A leucine on one helix of the target, a STAS/SEC14 domain-containing protein from Sphingobium, meets both helices of a 69-residue minibinder. Around it lie serines, a methionine, a glutamine and an arginine, while a neighbouring loop offers a second leucine.

Target sequence: MDKFDIVTEPAYKLIRATLSGFFDGATVAQFGRAVQMASAGMGCQSGEHLLLVDTTRCALQAQDVVGAFQALITDSPLKSKRIAIVTGSSLSRMQVRRILVRDQAMMFDNAADAEQWVLTGTLGAQAA

Starting binder sequence: SELEDALFDAALRGLEYLRRLRARGELGEAGETITFTFPILGRTRTVTVPANASMEDADRIFDEWFRRQ

Co-folded model of the target and the binder:
Amino acid sequence: MDKFDIVTEPAYKLIRATLSGFFDGATVAQFGRAVQMASAGMGCQSGEHLLLVDTTRCALQAQDVVGAFQALITDSPLKSKRIAIVTGSSLSRMQVRRILVRDQAMMFDNAADAEQWVLTGTLGAQAA
Amino acid sequence: SELEDALFDAALRGLEYLRRLRARGELGEAGETITFTFPILGRTRTVTVPANASMEDADRIFDEWFRRQ
Repeated sequence: MDKFDIVTEPAYKLIRATLSGFFDGATVAQFGRAVQMASAGMGCQSGEHLLLVDTTRCALQAQDVVGAFQALITDSPLKSKRIAIVTGSSLSRMQVRRILVRDQAMMFDNAADAEQWVLTGTLGAQAA
Repeated sequence: SELEDALFDAALRGLEYLRRLRARGELGEAGETITFTFPILGRTRTVTVPANASMEDADRIFDEWFRRQ
């Protein structure tokens, strides 16, 4: 089952997304709408929300899904201030890098570094 | 790197082949395997996947293979 879950922390204008399994184009669109609604629901204008995406449970996605994610990033009306992506596998990291070529996002191999960076804009010295 | 890109592209091709087999209902029997052979940067590289593997298992096998190259 293709899956995502979204939780917000309005005090930080933060959207936490957990993605799992395999996506198709329709599910990518549903995810994009959910993020936009979460941002609007927190009262954000474009460039204000923070986005933390945990992809550690995702499989490698088909090429049409990669294209759908790329289009989502390009076409979303409410842009993120920062996007942090937690990757779970070496192949997953390669695929995410290709999705994010046109965006200001950072990839992390652990959730703690991702959270610190998305919230503060700084990389932790001890977070190896 | 050039090697990582080539290996990633090979893994994508292998996984797409398996997805197409699943779509055609061509799930293999227990004990059967499919071996993928990729000529990459002057070496022949192979990865073997159970023919009845779930796509989740196939994904894990290709990722492990990628890391070992």

The helical leucine is the target's Leu91, and the one on the loop is its Leu60. All structures and binding outcomes described here are computed predictions, not measurements. Each step makes one replacement in the incumbent, the best binder up to that point.

## Step 1: Histidine at 66

The binder's Phe66, on its second helix, rests against target Ser90 and Leu91. With histidine in place of Phe66, predicted binding is weaker than for the incumbent, which stays. The variant cannot be placed reliably on the target, so its contacts are unknown. A smaller, more polar ring probably makes a poorer partner for leucine.

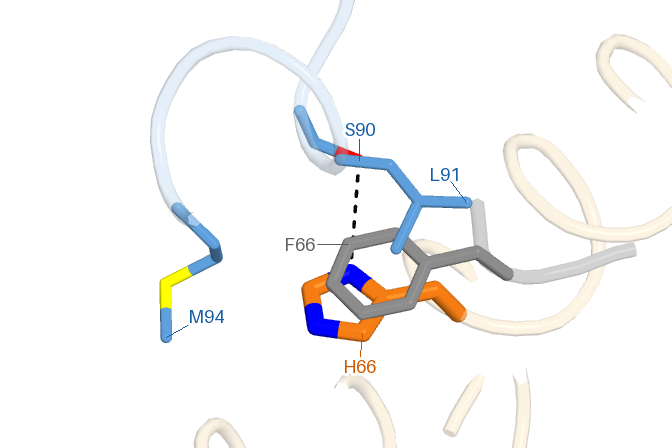
Histidine (orange) in place of the binder's Phe66 (gray), with target Ser90, Leu91 and Met94 in blue. In every panel, a dashed line is a polar contact in that particular model; only those that persist from model to model count as bonds in the text.

## Step 2: Leucine at 66

Leucine in place of Phe66 alters the same contact with target Ser90 and Leu91. I'd call it a predicted loser for binding, and phenylalanine remains. Again no dependable arrangement of the complex emerges. Hydrophobic character alone seems insufficient here, and the breadth of the ring may matter.

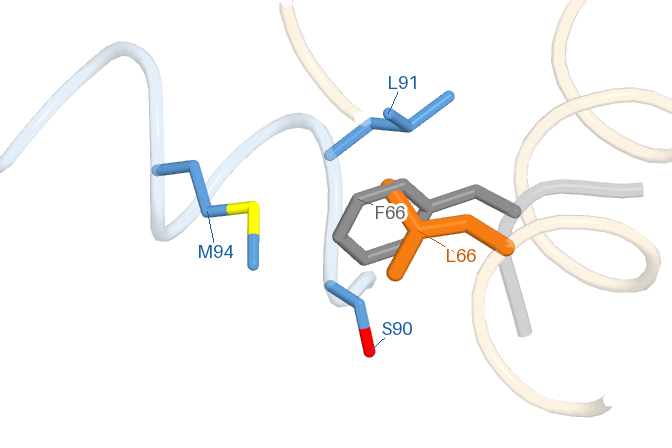
Leucine in place of Phe66, beside target Ser90, Leu91 and Met94.

## Step 3: Tyrosine at 66

Tyrosine in place of Phe66 adds a hydroxyl to the ring lying against target Ser90 and Leu91. For this variant, the computed strength of binding persists, leaving the incumbent unchanged. Tyrosine keeps both contacts. Read alongside histidine and leucine, it suggests a preference for a six-membered aromatic ring.

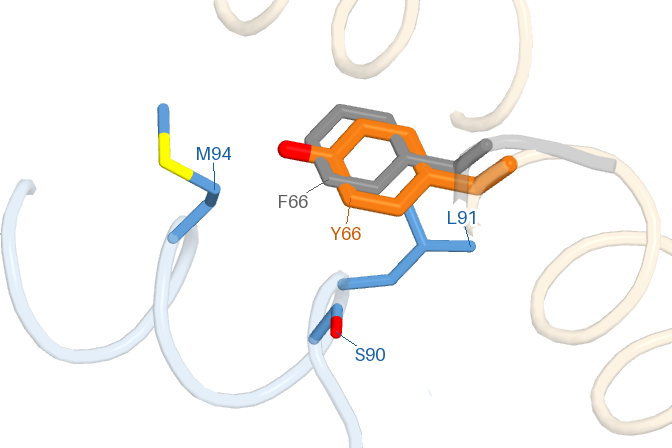
Tyrosine in place of Phe66, with target Ser90, Leu91 and Met94.

## Step 4: Asparagine at 4

Glu4, early in the binder's first helix, leans on target Met94. Asparagine in place of Glu4 ties with the incumbent in predicted binding and is not adopted. The shorter side chain only grazes Met94, and binder Phe8 loses touch with target Leu60. Neither contact appears to contribute much.

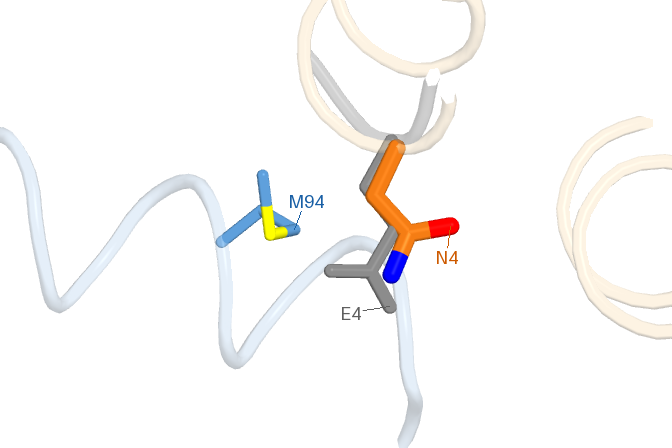
Asparagine in place of Glu4, near target Met94.

## Step 5: Arginine at 21

The binder's Leu21, on the first helix, has no lasting contact with the target. With arginine in place of Leu21, modelled binding is stronger, and the variant becomes the incumbent.

Arginine finds no steady partner on the target either. Elsewhere, binder Asp63 settles against target Ser90 and binder Phe66 reaches target Met94. On the target's loop, Leu60 loses binder Phe8 and Leu15, and Ala59 loses binder Asp59. The binder may be reseating itself toward the target helix, though the contacts do not show why.

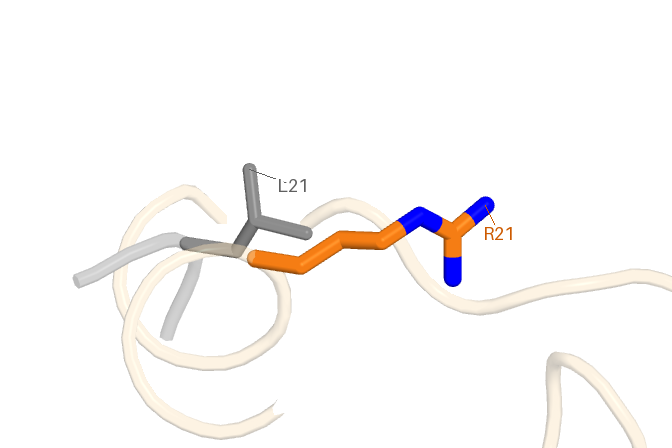
Arginine in place of Leu21, with no target residue near enough to draw.

## Step 6: Serine at 63

Asp63, on the binder's second helix, touches target Ser89, Ser90 and Leu91 and hydrogen bonds to the backbone of the latter two. I'd call serine in place of Asp63 a heavy loser in predicted binding, and aspartate stays. The variant has no trustworthy bound position. Backbone NH groups at the start of a helix lack partners within it, so a carboxylate probably caps this target helix in a way that short, neutral serine cannot.

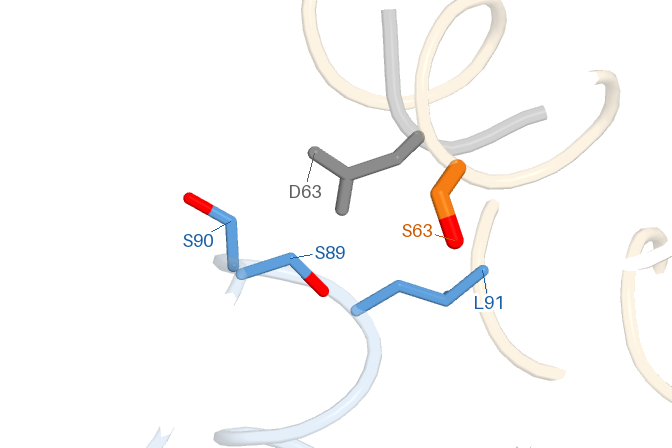
Serine in place of Asp63, with target Ser89, Ser90 and Leu91.

## Step 7: Serine at 8

From the binder's first helix, Phe8 spans target Leu91, Met94, Gln95 and Arg98. With serine in place of Phe8, the expected strength of binding shrinks, and the incumbent holds. Serine touches Met94 and hydrogen bonds to Arg98, while binder Leu15 regains target Leu60. These apparently fail to make up for the lost nonpolar surface.

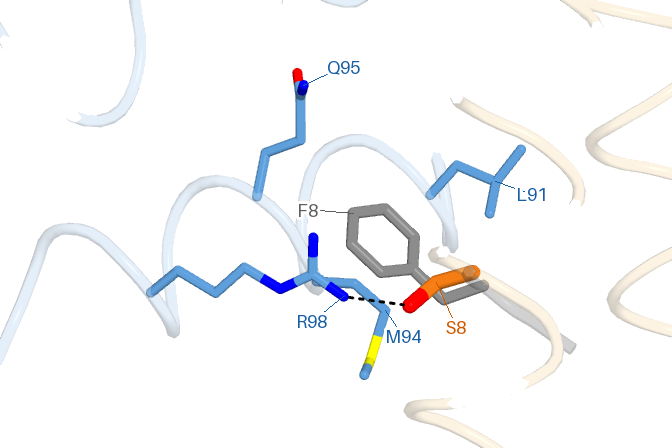
Serine in place of Phe8, among target Leu91, Met94, Gln95 and Arg98.

## Step 8: Valine at 12

Leu12, on the binder's first helix, only brushes target Gln95 in the incumbent. Against valine in place of Leu12, the predicted advantage goes to the incumbent. Valine meets target Gln63, and the loop contacts lost in step 5 return, while binder Asp63 no longer nestles against target Ser90. This partial reversal may explain the loss, as may valine's poorer fit to a helix.

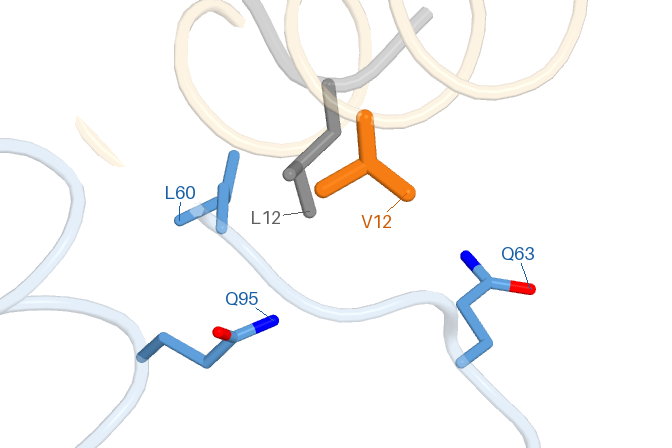
Valine in place of Leu12, with target Leu60, Gln63 and Gln95.

## Step 9: Phenylalanine at 9

Asp9, on the binder's first helix, forms a salt bridge with target Arg98. With phenylalanine in place of Asp9, computed binding is about the same, so aspartate is retained. The ring lies against Arg98, binder Leu15 gains target Leu60, and binder Phe8 loses target Leu91. Aromatic rings pair well with arginine, which may offset the missing salt bridge.

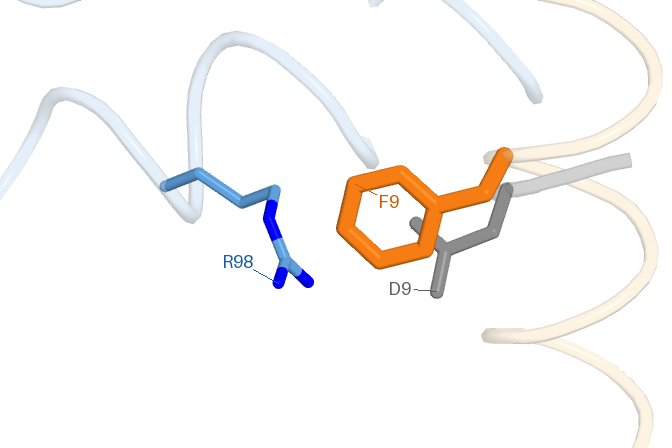
Phenylalanine in place of Asp9, beside target Arg98.

## Step 10: Alanine at 13

The binder's Arg13 sits on the first helix without steadily touching the target. I'd call alanine in place of Arg13 a predicted winner, and it joins Arg21 in the incumbent. Alanine also makes no lasting contact, and the interface contacts are unchanged, so they do not explain the gain. Alanine's strong preference for helices is one possible cause.

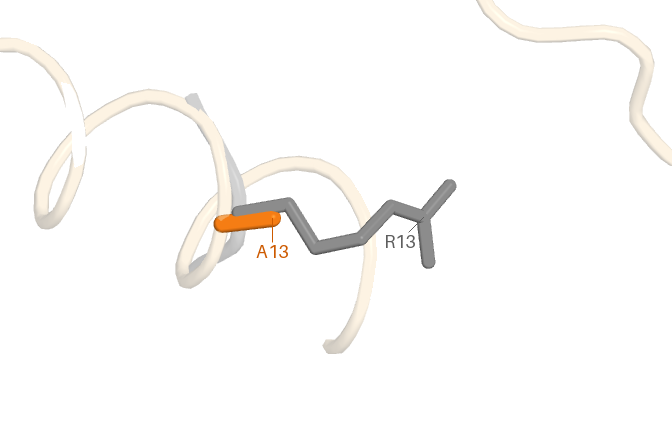
Alanine in place of Arg13, with no target residue within drawing range.

## Step 11: Leucine at 6

Ala6 is another first-helix binder residue with no regular partner on the target. With leucine in place of Ala6, the modelled strength of binding shrinks, and alanine stays. Leucine gains no steady contact, and nothing in the contacts accounts for the decline.

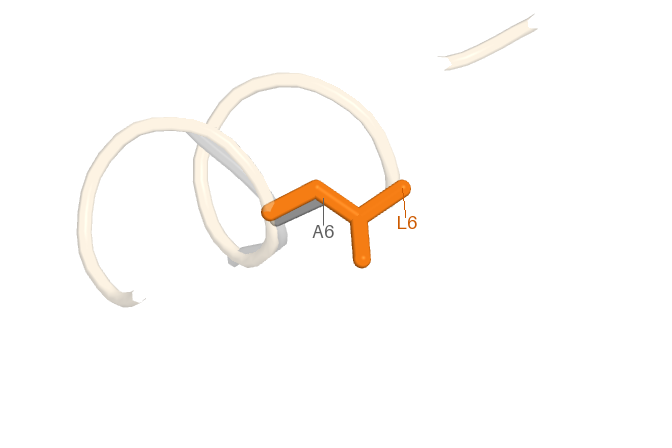
Leucine in place of Ala6, with no target residue close enough to show.

## Step 12: Valine at 11

Ala11, on the binder's first helix, sets its methyl group against target Leu91. Valine in place of Ala11 leaves a large predicted advantage with the incumbent. Valine still touches Leu91, but binder Glu4 loses target Met94, and binder Arg19 moves from target Phe22 to Ala62. The branched side chain probably crowds a close fit and displaces the helix.

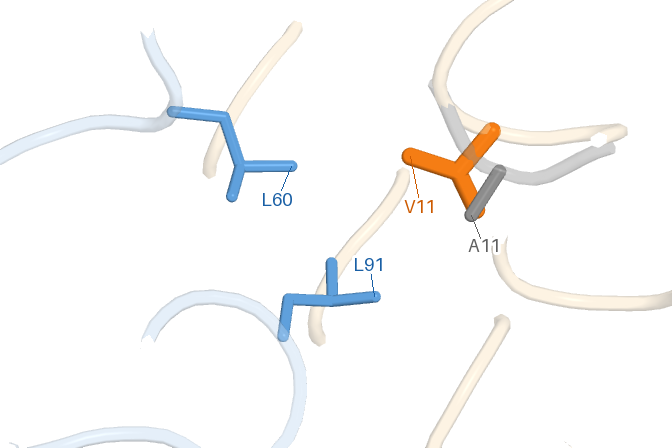
Valine in place of Ala11, with target Leu60 and Leu91.

## Step 13: Tyrosine at 19

Arg19, on the binder's first helix, lies against target Phe22 and hydrogen bonds to the backbone of target Leu60. With tyrosine in place of Arg19, predicted binding is weaker, and arginine is kept. Tyrosine preserves the Phe22 contact but not the hydrogen bond, suggesting that the link to the loop backbone is the valuable part.

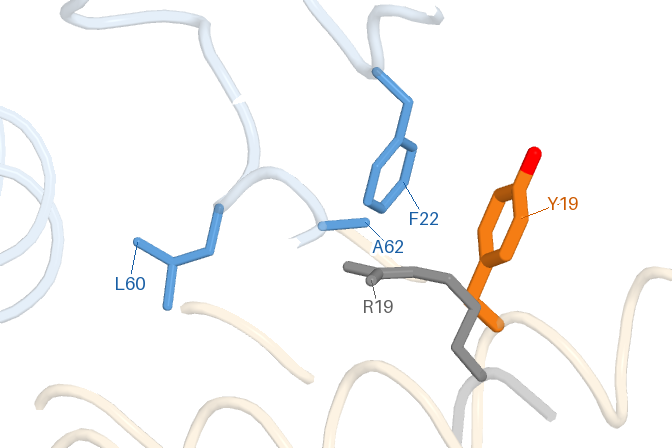
Tyrosine in place of Arg19, near target Phe22, Leu60 and Ala62.

## Step 14: Glutamate at 59

Asp59, on the binder's second helix, now only skims target Ala59, Leu60 and Leu91. I'd call glutamate in place of Asp59 a winner for computed binding, and it is carried forward. Glutamate rests on Leu60 and hydrogen bonds to its backbone, while binder Arg19 lets go of target Phe22. The extra methylene likely gives the same charge enough reach to engage the loop.

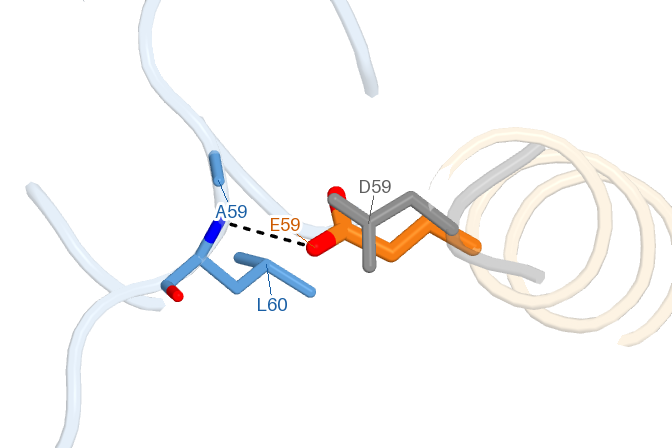
Glutamate in place of Asp59, with target Ala59 and Leu60.

## Step 15: Asparagine at 8

The binder's Phe8 still covers target Leu91, Met94, Gln95 and Arg98. With asparagine in place of Phe8, the predicted strength of binding shrinks sharply, and the incumbent stands. The bound arrangement is too uncertain to read. As with serine, a small polar group seems ill suited to this patch, though why asparagine costs more is unclear.

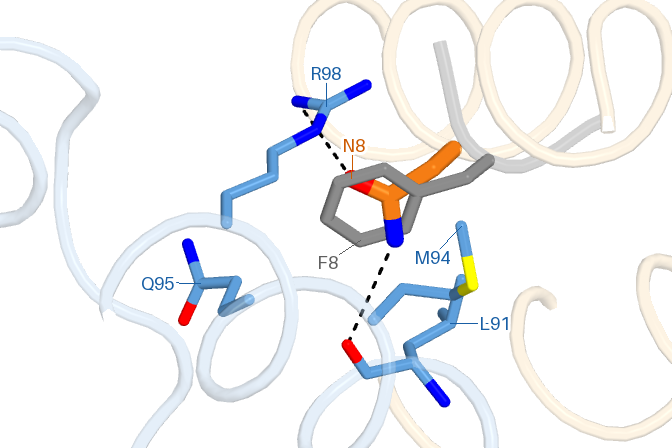
Asparagine in place of Phe8, with target Leu91, Met94, Gln95 and Arg98.

## Step 16: Alanine at 62

Phe62, on the binder's second helix, makes only glancing contact with target Leu91. Alanine in place of Phe62 draws with the incumbent in modelled binding and is not taken up. Its contact with Leu91 is also faint, and binder Arg19 recovers target Phe22. This ring appears to add little to the interface.

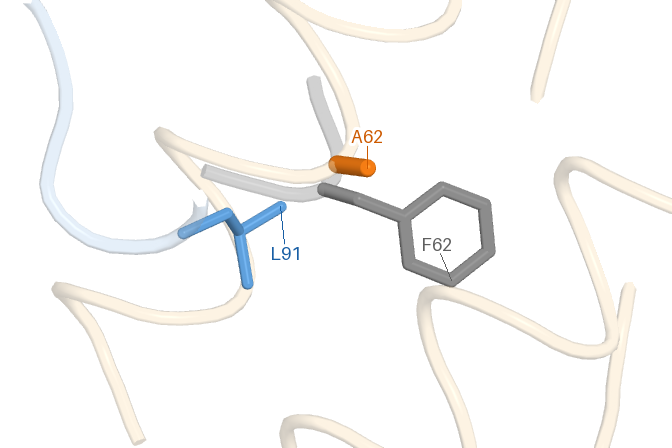
Alanine in place of Phe62, near target Leu91.

## Step 17: Asparagine at 11

Asparagine in place of Ala11 puts an amide where the binder's methyl group meets target Leu91. With this replacement, binding is expected to be far weaker, and alanine remains. Asparagine still touches Leu91. Since both nonpolar valine and polar asparagine fare badly, size is the likely shared problem, perhaps compounded by their lower helix propensity.

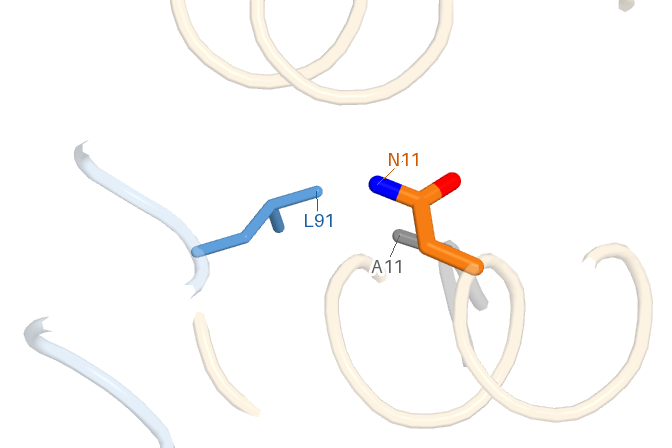
Asparagine in place of Ala11, beside target Leu91.

## Step 18: Leucine at 8

Leucine in place of Phe8 brings an aliphatic side chain to the binder's contact with target Leu91, Met94, Gln95 and Arg98. I'd call it neutral for predicted binding, so phenylalanine stays. Leucine keeps all those partners except Gln95, and binder Arg19 regains target Phe22. Unlike position 66, this one seems satisfied by hydrophobic bulk without a ring.

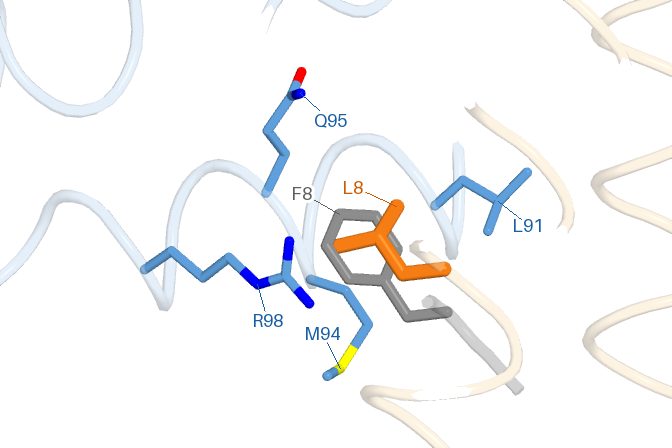
Leucine in place of Phe8, among target Leu91, Met94, Gln95 and Arg98.

## What the target asks of a binder

The best design overall is the incumbent from step 14, with arginine in place of Leu21, alanine in place of Arg13 and glutamate in place of Asp59. Its predicted binding is far better than the starting binder's, and its interface is modelled with confidence.

Final binder sequence: SELEDALFDAALAGLEYLRRRRARGELGEAGETITFTFPILGRTRTVTVPANASMEDAERIFDEWFRRQ

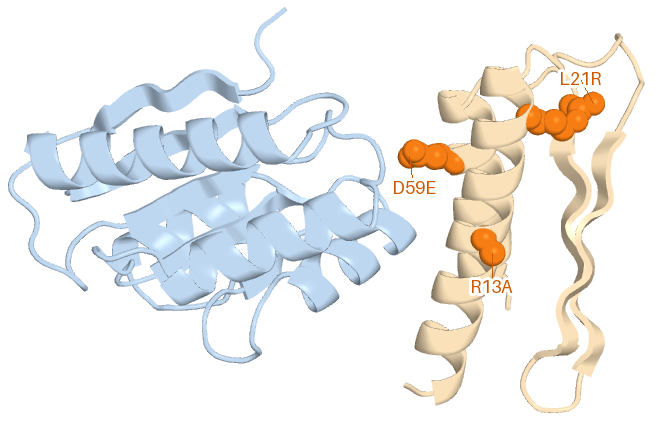
The whole final complex, with the target pale blue, the binder pale orange, and the changed side chains Ala13, Arg21 and Glu59 as orange spheres.

The predictions favor a binder that surrounds target Leu91 with a large hydrophobic side chain at position 8, a small alanine at 11, and phenylalanine or tyrosine at 66. They also favor hydrogen bonds to the target's backbone, from binder Asp63 to Ser90 and Leu91, and from binder Arg19 and Glu59 to Leu60. Binder positions 4, 9 and 62 each tolerate the one replacement tried.

The costliest predicted changes, and so the first to avoid, are enlarging Ala11, trading Asp63 for serine and putting asparagine at 8. Serine at 8, valine at 12, tyrosine at 19, and histidine or leucine at 66 are also disfavored. Binder positions without steady target contact matter as well, since the predictions prefer alanine at 6 and 13 and arginine at 21, for reasons the contacts leave open.